# Editing a minibinder against serine O-acetyltransferase

The target is serine O-acetyltransferase from an unclassified Curtobacterium.

Target sequence: MGMTAMIVDYRRVPVLGNLLRQFGYVLGFDCPASIEVGKRLTIEHRGVGTVLHPRVKIGDDVRIYHHVTIGRARLDGSYPGHTYIGDGAILCTGAVILTGTSDRHIGARAVIGANSVVTQDVPAGEVWAGNPAKKVSDRNWG

Starting binder: SEEAERMADLIRFAKSMLEGSMSIDELMDQAQEDKEFFENAGGDSEDAQVLIAVLDEIYDMLKARQ

The predicted pose of the binder on its target:
């Protein structure tokens, strides 16, 4: 089990979780203790540069690449809604998912293309890319 | 306790890595010293085993940078 997986898995263990989070900062990986994570999360490339805001909920079998930002859309201090990452979704390198005050949903098996900026909900099974991200295809593999 | 003091020292160690205030050799020495502490004093606790594994990975990453 690698360090990034331990940072996630032990995030809520008193004292240890905070210590592991500090080591994560050395990688540029920030996973708050408050996130919810399903089974078999895959974080590619040690999660270098990947940052999650505190109200993220991740389903099962999700894959998250490096340099992914799941962040707040508003700069005015407004508290963000929850960001839900559906089962089997893939967040490619450099993807940015922005959540305003309403919840953001990335549907099951959705694919967010590299360097894309998502500013609206993404339906299940769709491939979205660009800035702002728009549907480019349906996911028709596996 | 000595375990509590060592855990607090690990937070300072992580911050030293972020700030670039220690050389790679110094960081490797510190990681090995802390690993040995938890190997000898931490017993079979899951927390100690996690810390040993993390310190091993940090040591290997630093060694690759030499």
């Amino acid at each position: 089990m690698g360090m990034t997986a331990m940072i996630v898995d032990y995030r809520r263990v008193p004292v240890l979780g905070n210590l592991l989070r500090q080591f994560g900062y050395v990688l540029g990986f920030d996973c708050p203790a408050s996130i919810e994570v399903g089974k078999r999360l895959t974080i590619e490339h040690r999660g270098v540069g990947t940052v999650l805001h505190p109200r993220v909920k991740i389903g099962d079998d999700v894959r998250i690449y490096h340099h992914v930002t799941i962040g707040r859309a508003r700069l005015d201090g407004s508290y963000p809604g929850h960001t839900y990452i559906g089962d089997g979704a893939i967040l490619c390198t450099g993807a940015v998912i922005l959540t305003g005050t309403s919840d953001r949903h990335i549907g099951a098996r959705a694919v967010i293309g590299a360097n894309s900026v998502v500013t609206q909900d993404v339906p299940a099974g769709e491939v979205w890319a660009g800035n702002p991200a728009k549907k480019v295809s349906d996911r028709n593999w596996g | 306790s000595e375990e509590a003091e060592r855990m607090a020292d690990l937070i300072r160690f992580a911050k030293s890595m972020l700030e670039g205030s220690m050389s790679i050799d110094e960081l490797m020495d510190q990681a090995q010293e802390d690993k040995e502490f938890f190997e000898n004093a931490g017993g079979d606790s899951e927390d100690a085993q996690v810390l040993i594994a993390v310190l091993d990975e940090i040591y290997d990453m630093l060694k690759a940078r030499q």

All structures and outcomes here are computer predictions, with nothing measured in a lab.

## The faces of binder helices 1 and 3

The starting binder is the first reference. Its A14 touches target Q22 and F23, its L18 target Y25 and V26, and its D47 target L16. Keep, cut or indifferent: A to K at position 14, L to N at 18 and D to E at 47?

Cut; predicted binding worsens, and the mutant cannot be placed reliably. Lysine may crowd alanine's spot, but no edit is tested alone.

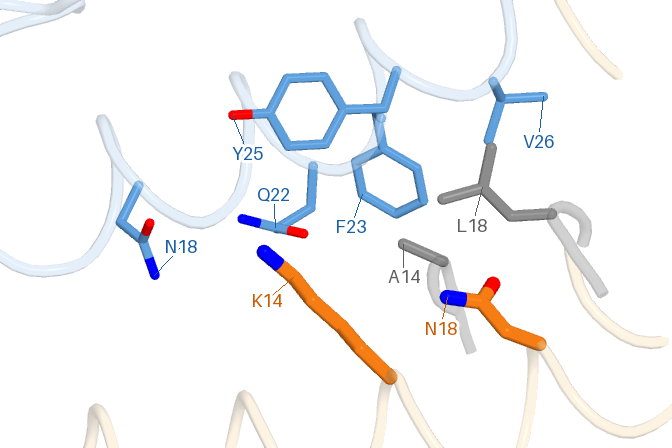
The edits at 14 and 18 overlaid on the reference pose near target Q22, F23, Y25 and V26, with old side chains gray, new ones orange and target residues blue. These views use one predicted model apiece and draw its polar contacts as dashes; the discussion ignores those that don't recur across predictions.

Binder E57 hydrogen-bonds to the backbone of target M3 and forms a salt bridge with target R46. Does E to Y at position 57 sacrifice binding strength?

Yes, predicted strength falls sharply, leaving no dependable pose. Uncharged tyrosine cannot form the salt bridge, a likely cause.

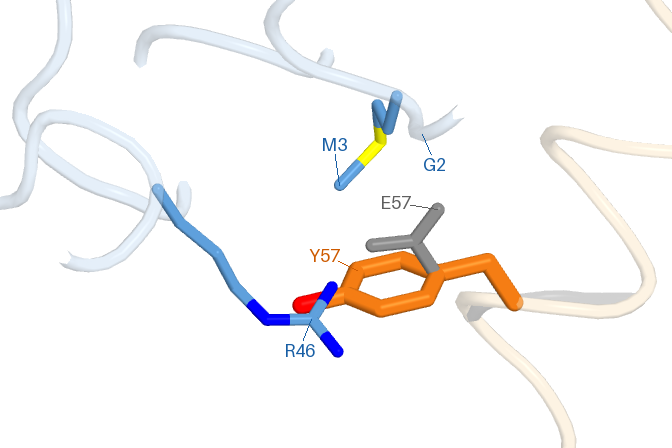
Y57 overlaid on the reference pose near target G2, M3 and R46.

Binder A53 rests against target M6. Briefly: A to V at position 53 and binding?

The edit improves predicted binding, and this mutant becomes the reference. Valine still meets M6, probably burying more of its greasy side chain.

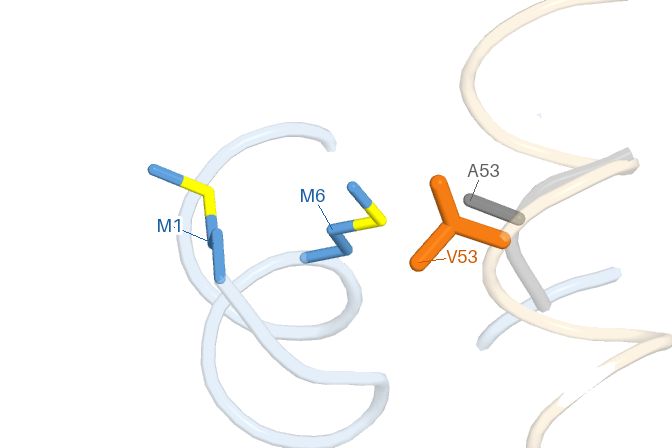
A to V at 53, beside target M1 and M6.

Binder M17 touches target V26, E46 hydrogen-bonds to target Y10, and D47 meets target L16. What is the call on M to W at position 17, E to Y at 46 and D to M at 47?

Cut; modelled binding is far worse, with no trustworthy placement. The added bulk may fit poorly, though the blame cannot be assigned.

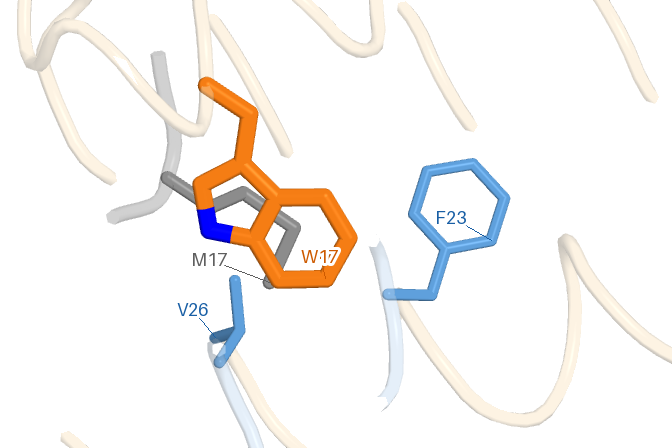
M to W at 17, beside target F23 and V26.

Binder I11 contacts target L19, and D47 contacts target L16. Do I to F at position 11 and D to E at 47 sacrifice strength?

No, predicted strength improves, and both edits enter the reference. F11 spreads across target V15, N18, L19 and Q22, while E47 stays on L16. The ring's wider coverage is a plausible explanation, although the edits arrive together.

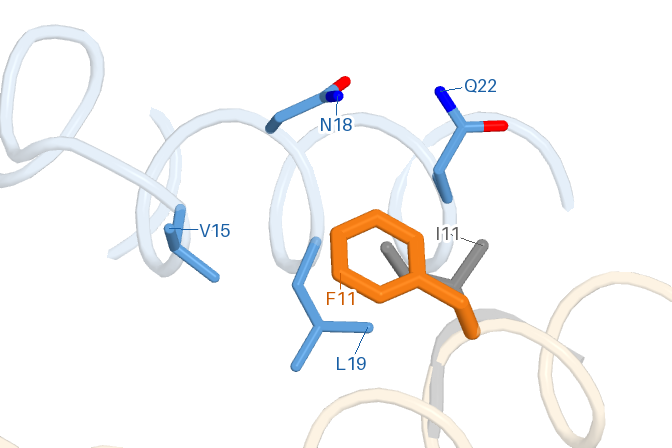
I to F at 11, with target V15, N18, L19 and Q22.

Binder V50 nestles among target M6, Y10 and L20. Briefly: V to D at position 50 and binding?

It severely impairs predicted binding, and the pose becomes uncertain. Burying a charge among these largely nonpolar side chains is probably too costly.

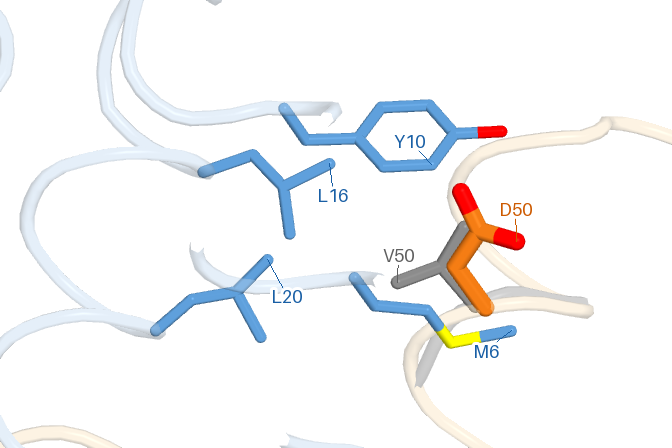
D50 overlaid on the reference pose among target M6, Y10, L16 and L20.

## Helix 1 and the neighboring helices

Binder K15 and D34, the latter on helix 2, make no lasting target contact. Keep, cut or indifferent: K to D at position 15 and D to Y at 34?

Indifferent; predicted binding is about flat, so the reference stands. D15 only grazes target Q22 and Y34 stays clear, consistent with peripheral positions.

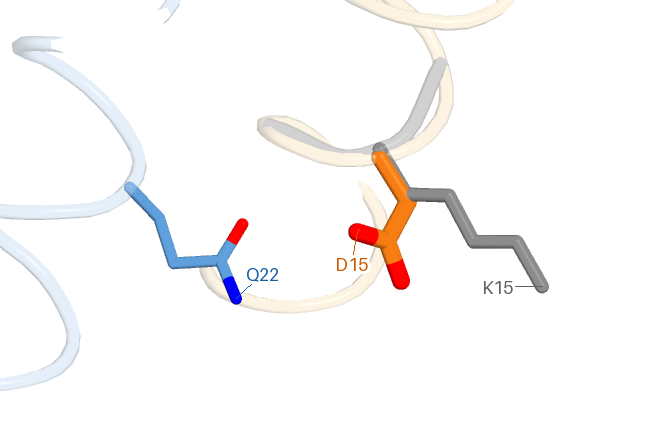
K to D at 15, near target Q22.

Binder F13 lies against target F23, while E47 and L51 touch target L16. Do F to E at position 13, E to A at 47 and L to F at 51 sacrifice strength?

Yes, modelled strength drops steeply, and no reliable pose emerges. Swapping an aromatic contact for a charge is one suspect, but either other edit could contribute.

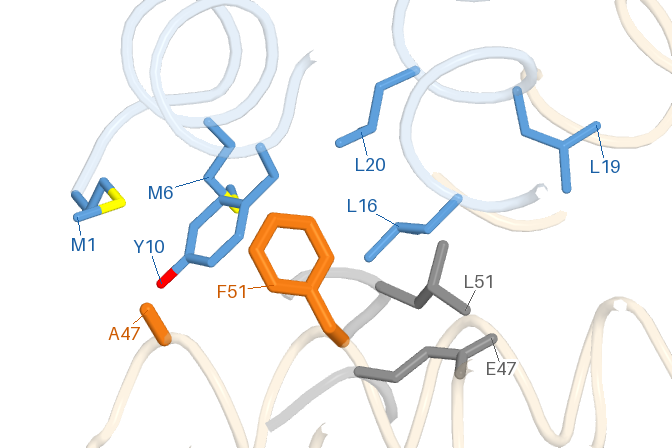
The edits at 47 and 51, with target M6, Y10, L16, L19 and L20.

Binder L18 touches target Y25 and V26, while K15 has no regular partner. Briefly: K to D at position 15, L to Q at 18 and binding?

The pair impairs predicted binding and is dropped. D15 brushes target Q22; Q18 keeps Y25, loses V26 and hydrogen-bonds to the Q22 backbone. These contacts alone do not explain the decline.

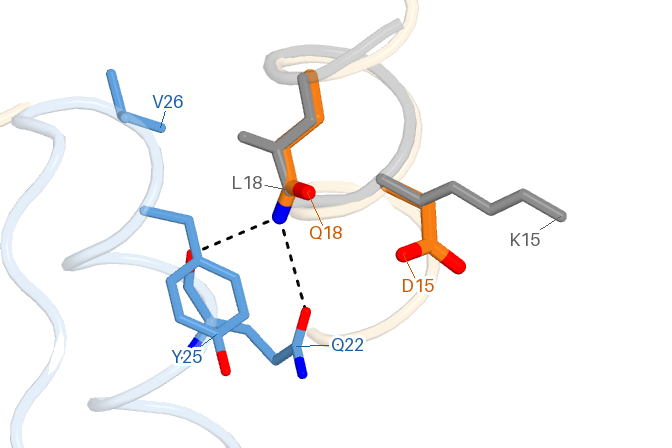
The edits at 15 and 18, near target Q22, Y25 and V26.

Binder L10 sits against target L19. What is the call on L to F at position 10?

Cut; predicted binding is much worse, without a credible pose. Both residues are hydrophobic, so the ring's size or shape is the likely problem.

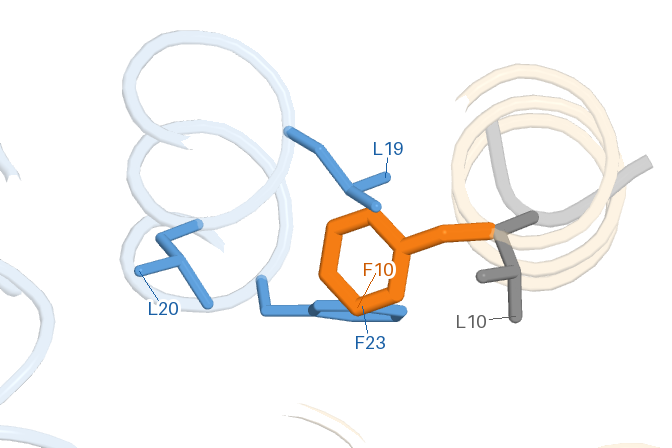
F10 overlaid on the reference pose near target L19, L20 and F23.

Binder M17 touches target V26, while D29 on helix 2 lies away from the interface. Do M to I at position 17 and D to A at 29 sacrifice strength?

No, predicted strength is roughly preserved, and the reference stays. I17 retains V26 and A29 makes no lasting contact, suggesting that another aliphatic residue can serve at 17.

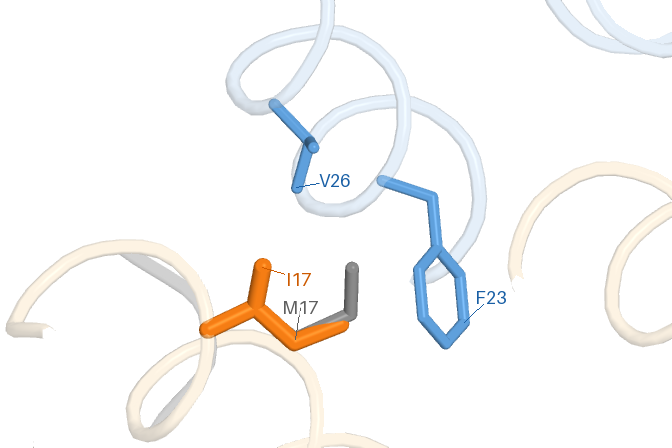
M to I at 17, beside target F23 and V26.

Binder L18 still meets target Y25 and V26, with D29 and D34 off the interface. Briefly: L to Q at position 18, D to A at 29, D to Y at 34 and binding?

The trio improves predicted binding and joins the reference. Q18 touches Y25 and hydrogen-bonds to both the backbone and side chain of target Q22; A29 and Y34 remain clear. The side-chain bond may help, but Q18 also appears in the weaker mutant with D15, so its value seems to depend on context.

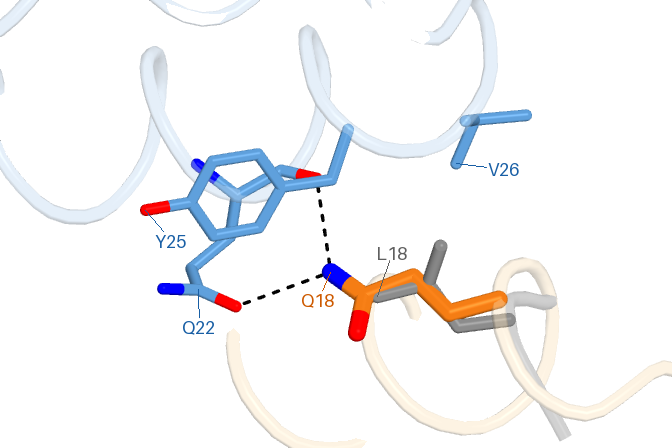
L to Q at 18, with target Q22, Y25 and V26.

## The start of helix 3

Binder E46 touches and hydrogen-bonds to target Y10. Keep, cut or indifferent: E to W at position 46?

Indifferent; computed binding hardly moves, and E46 stays. Tryptophan loses the hydrogen bond but covers target Y10, V13 and L16, perhaps an even trade.

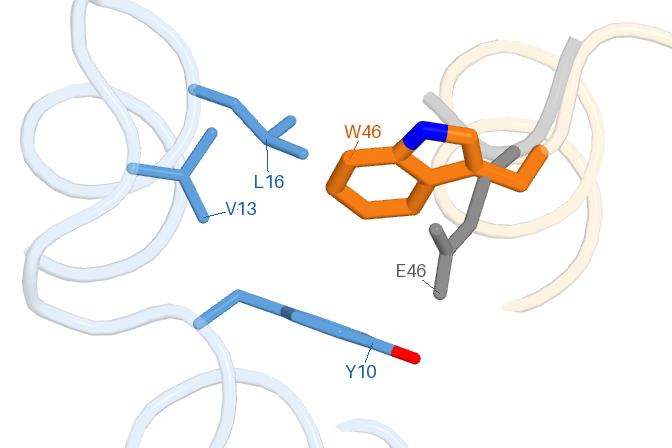
E to W at 46, with target Y10, V13 and L16.

Binder E47 leans on target L16. Does E to D at position 47 sacrifice strength?

No, predicted strength holds, and the reference keeps E47. The shorter acid also reaches L16. This reversal suggests that F11 supplied the earlier gain it shared with E47.

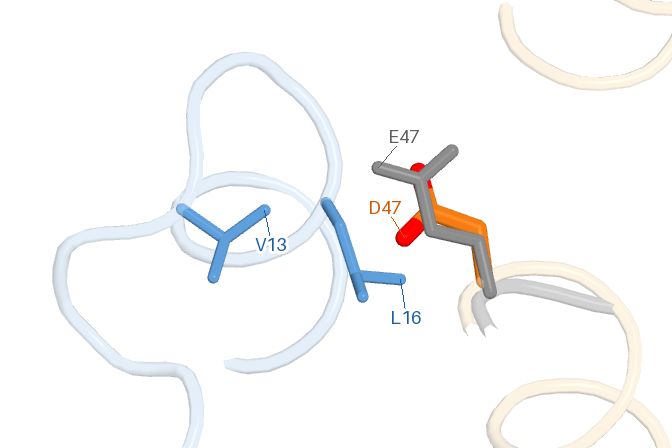
E to D at 47, near target V13 and L16.

## Helix 1 along target Q22 and F23

Binder M17 now touches target F23 and V26, while Q18 hydrogen-bonds to target Q22 and contacts Y25. Briefly: M to L at position 17, Q to R at 18 and binding?

There is little predicted effect, and neither edit is adopted. Both replacements reproduce the old contacts, probably because leucine remains hydrophobic and arginine also donates hydrogen bonds.

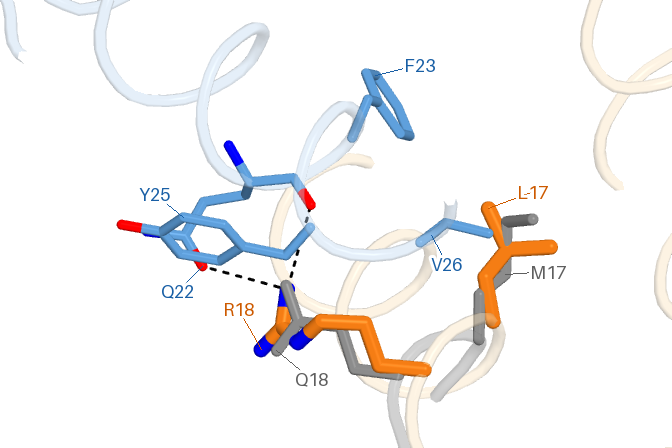
The edits at 17 and 18, with target Q22, F23, Y25 and V26.

Binder F11 covers target V15, N18, L19 and Q22, F13 meets target F23, and I58 meets target M3 and F23. What is the call on F to T at position 11, F to W at 13 and I to V at 58?

Cut; predicted binding worsens. T11 only skims N18, L19 and Q22, while W13 and V58 keep their partners. Lost coverage at 11 is a likely cause, though it is not isolated.

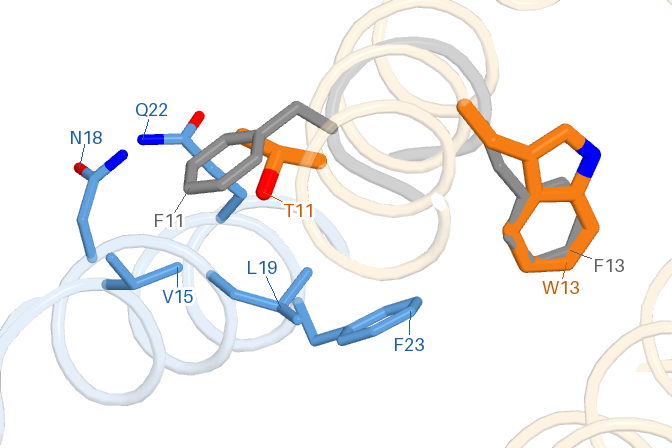
The edits at 11 and 13, with target V15, N18, L19, Q22 and F23.

## What this target wants

The best design carries F11, Q18, A29, Y34, E47 and V53. It is predicted to bind far better than the starting binder, with a confidently modelled interface.

Final binder: SEEAERMADLFRFAKSMQEGSMSIDELMAQAQEYKEFFENAGGDSEEAQVLIVVLDEIYDMLKARQ

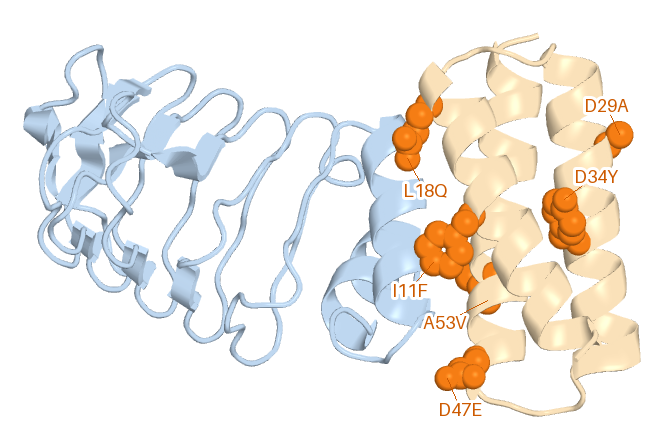
The final complex, with the target pale blue, the binder pale orange and side chains that differ from the start as orange spheres.

The predictions favor a hydrophobic face of well-fitted side chains. On binder helix 1, that means leucine at 10 against target L19, a broad ring at 11, an aromatic at 13 against target F23, and methionine, isoleucine or leucine at 17 against target V26. On helix 3, valines at 50 and 53 cover target M6, while V54 and I58 meet target M3 and F23.

Around this face, they favor glutamate at binder position 57 for target R46 and the M3 backbone and, depending on context, a long hydrogen-bond donor at 18 for target Q22. Position 46 accepts glutamate or tryptophan, and 47 either acid.

The clearest things to avoid are a charge at 50, a ring at 10 and trading away the acid at 57. Lysine at 14, glutamate at 13, tryptophan at 17 and threonine at 11 are also suspect, but appear only alongside other edits.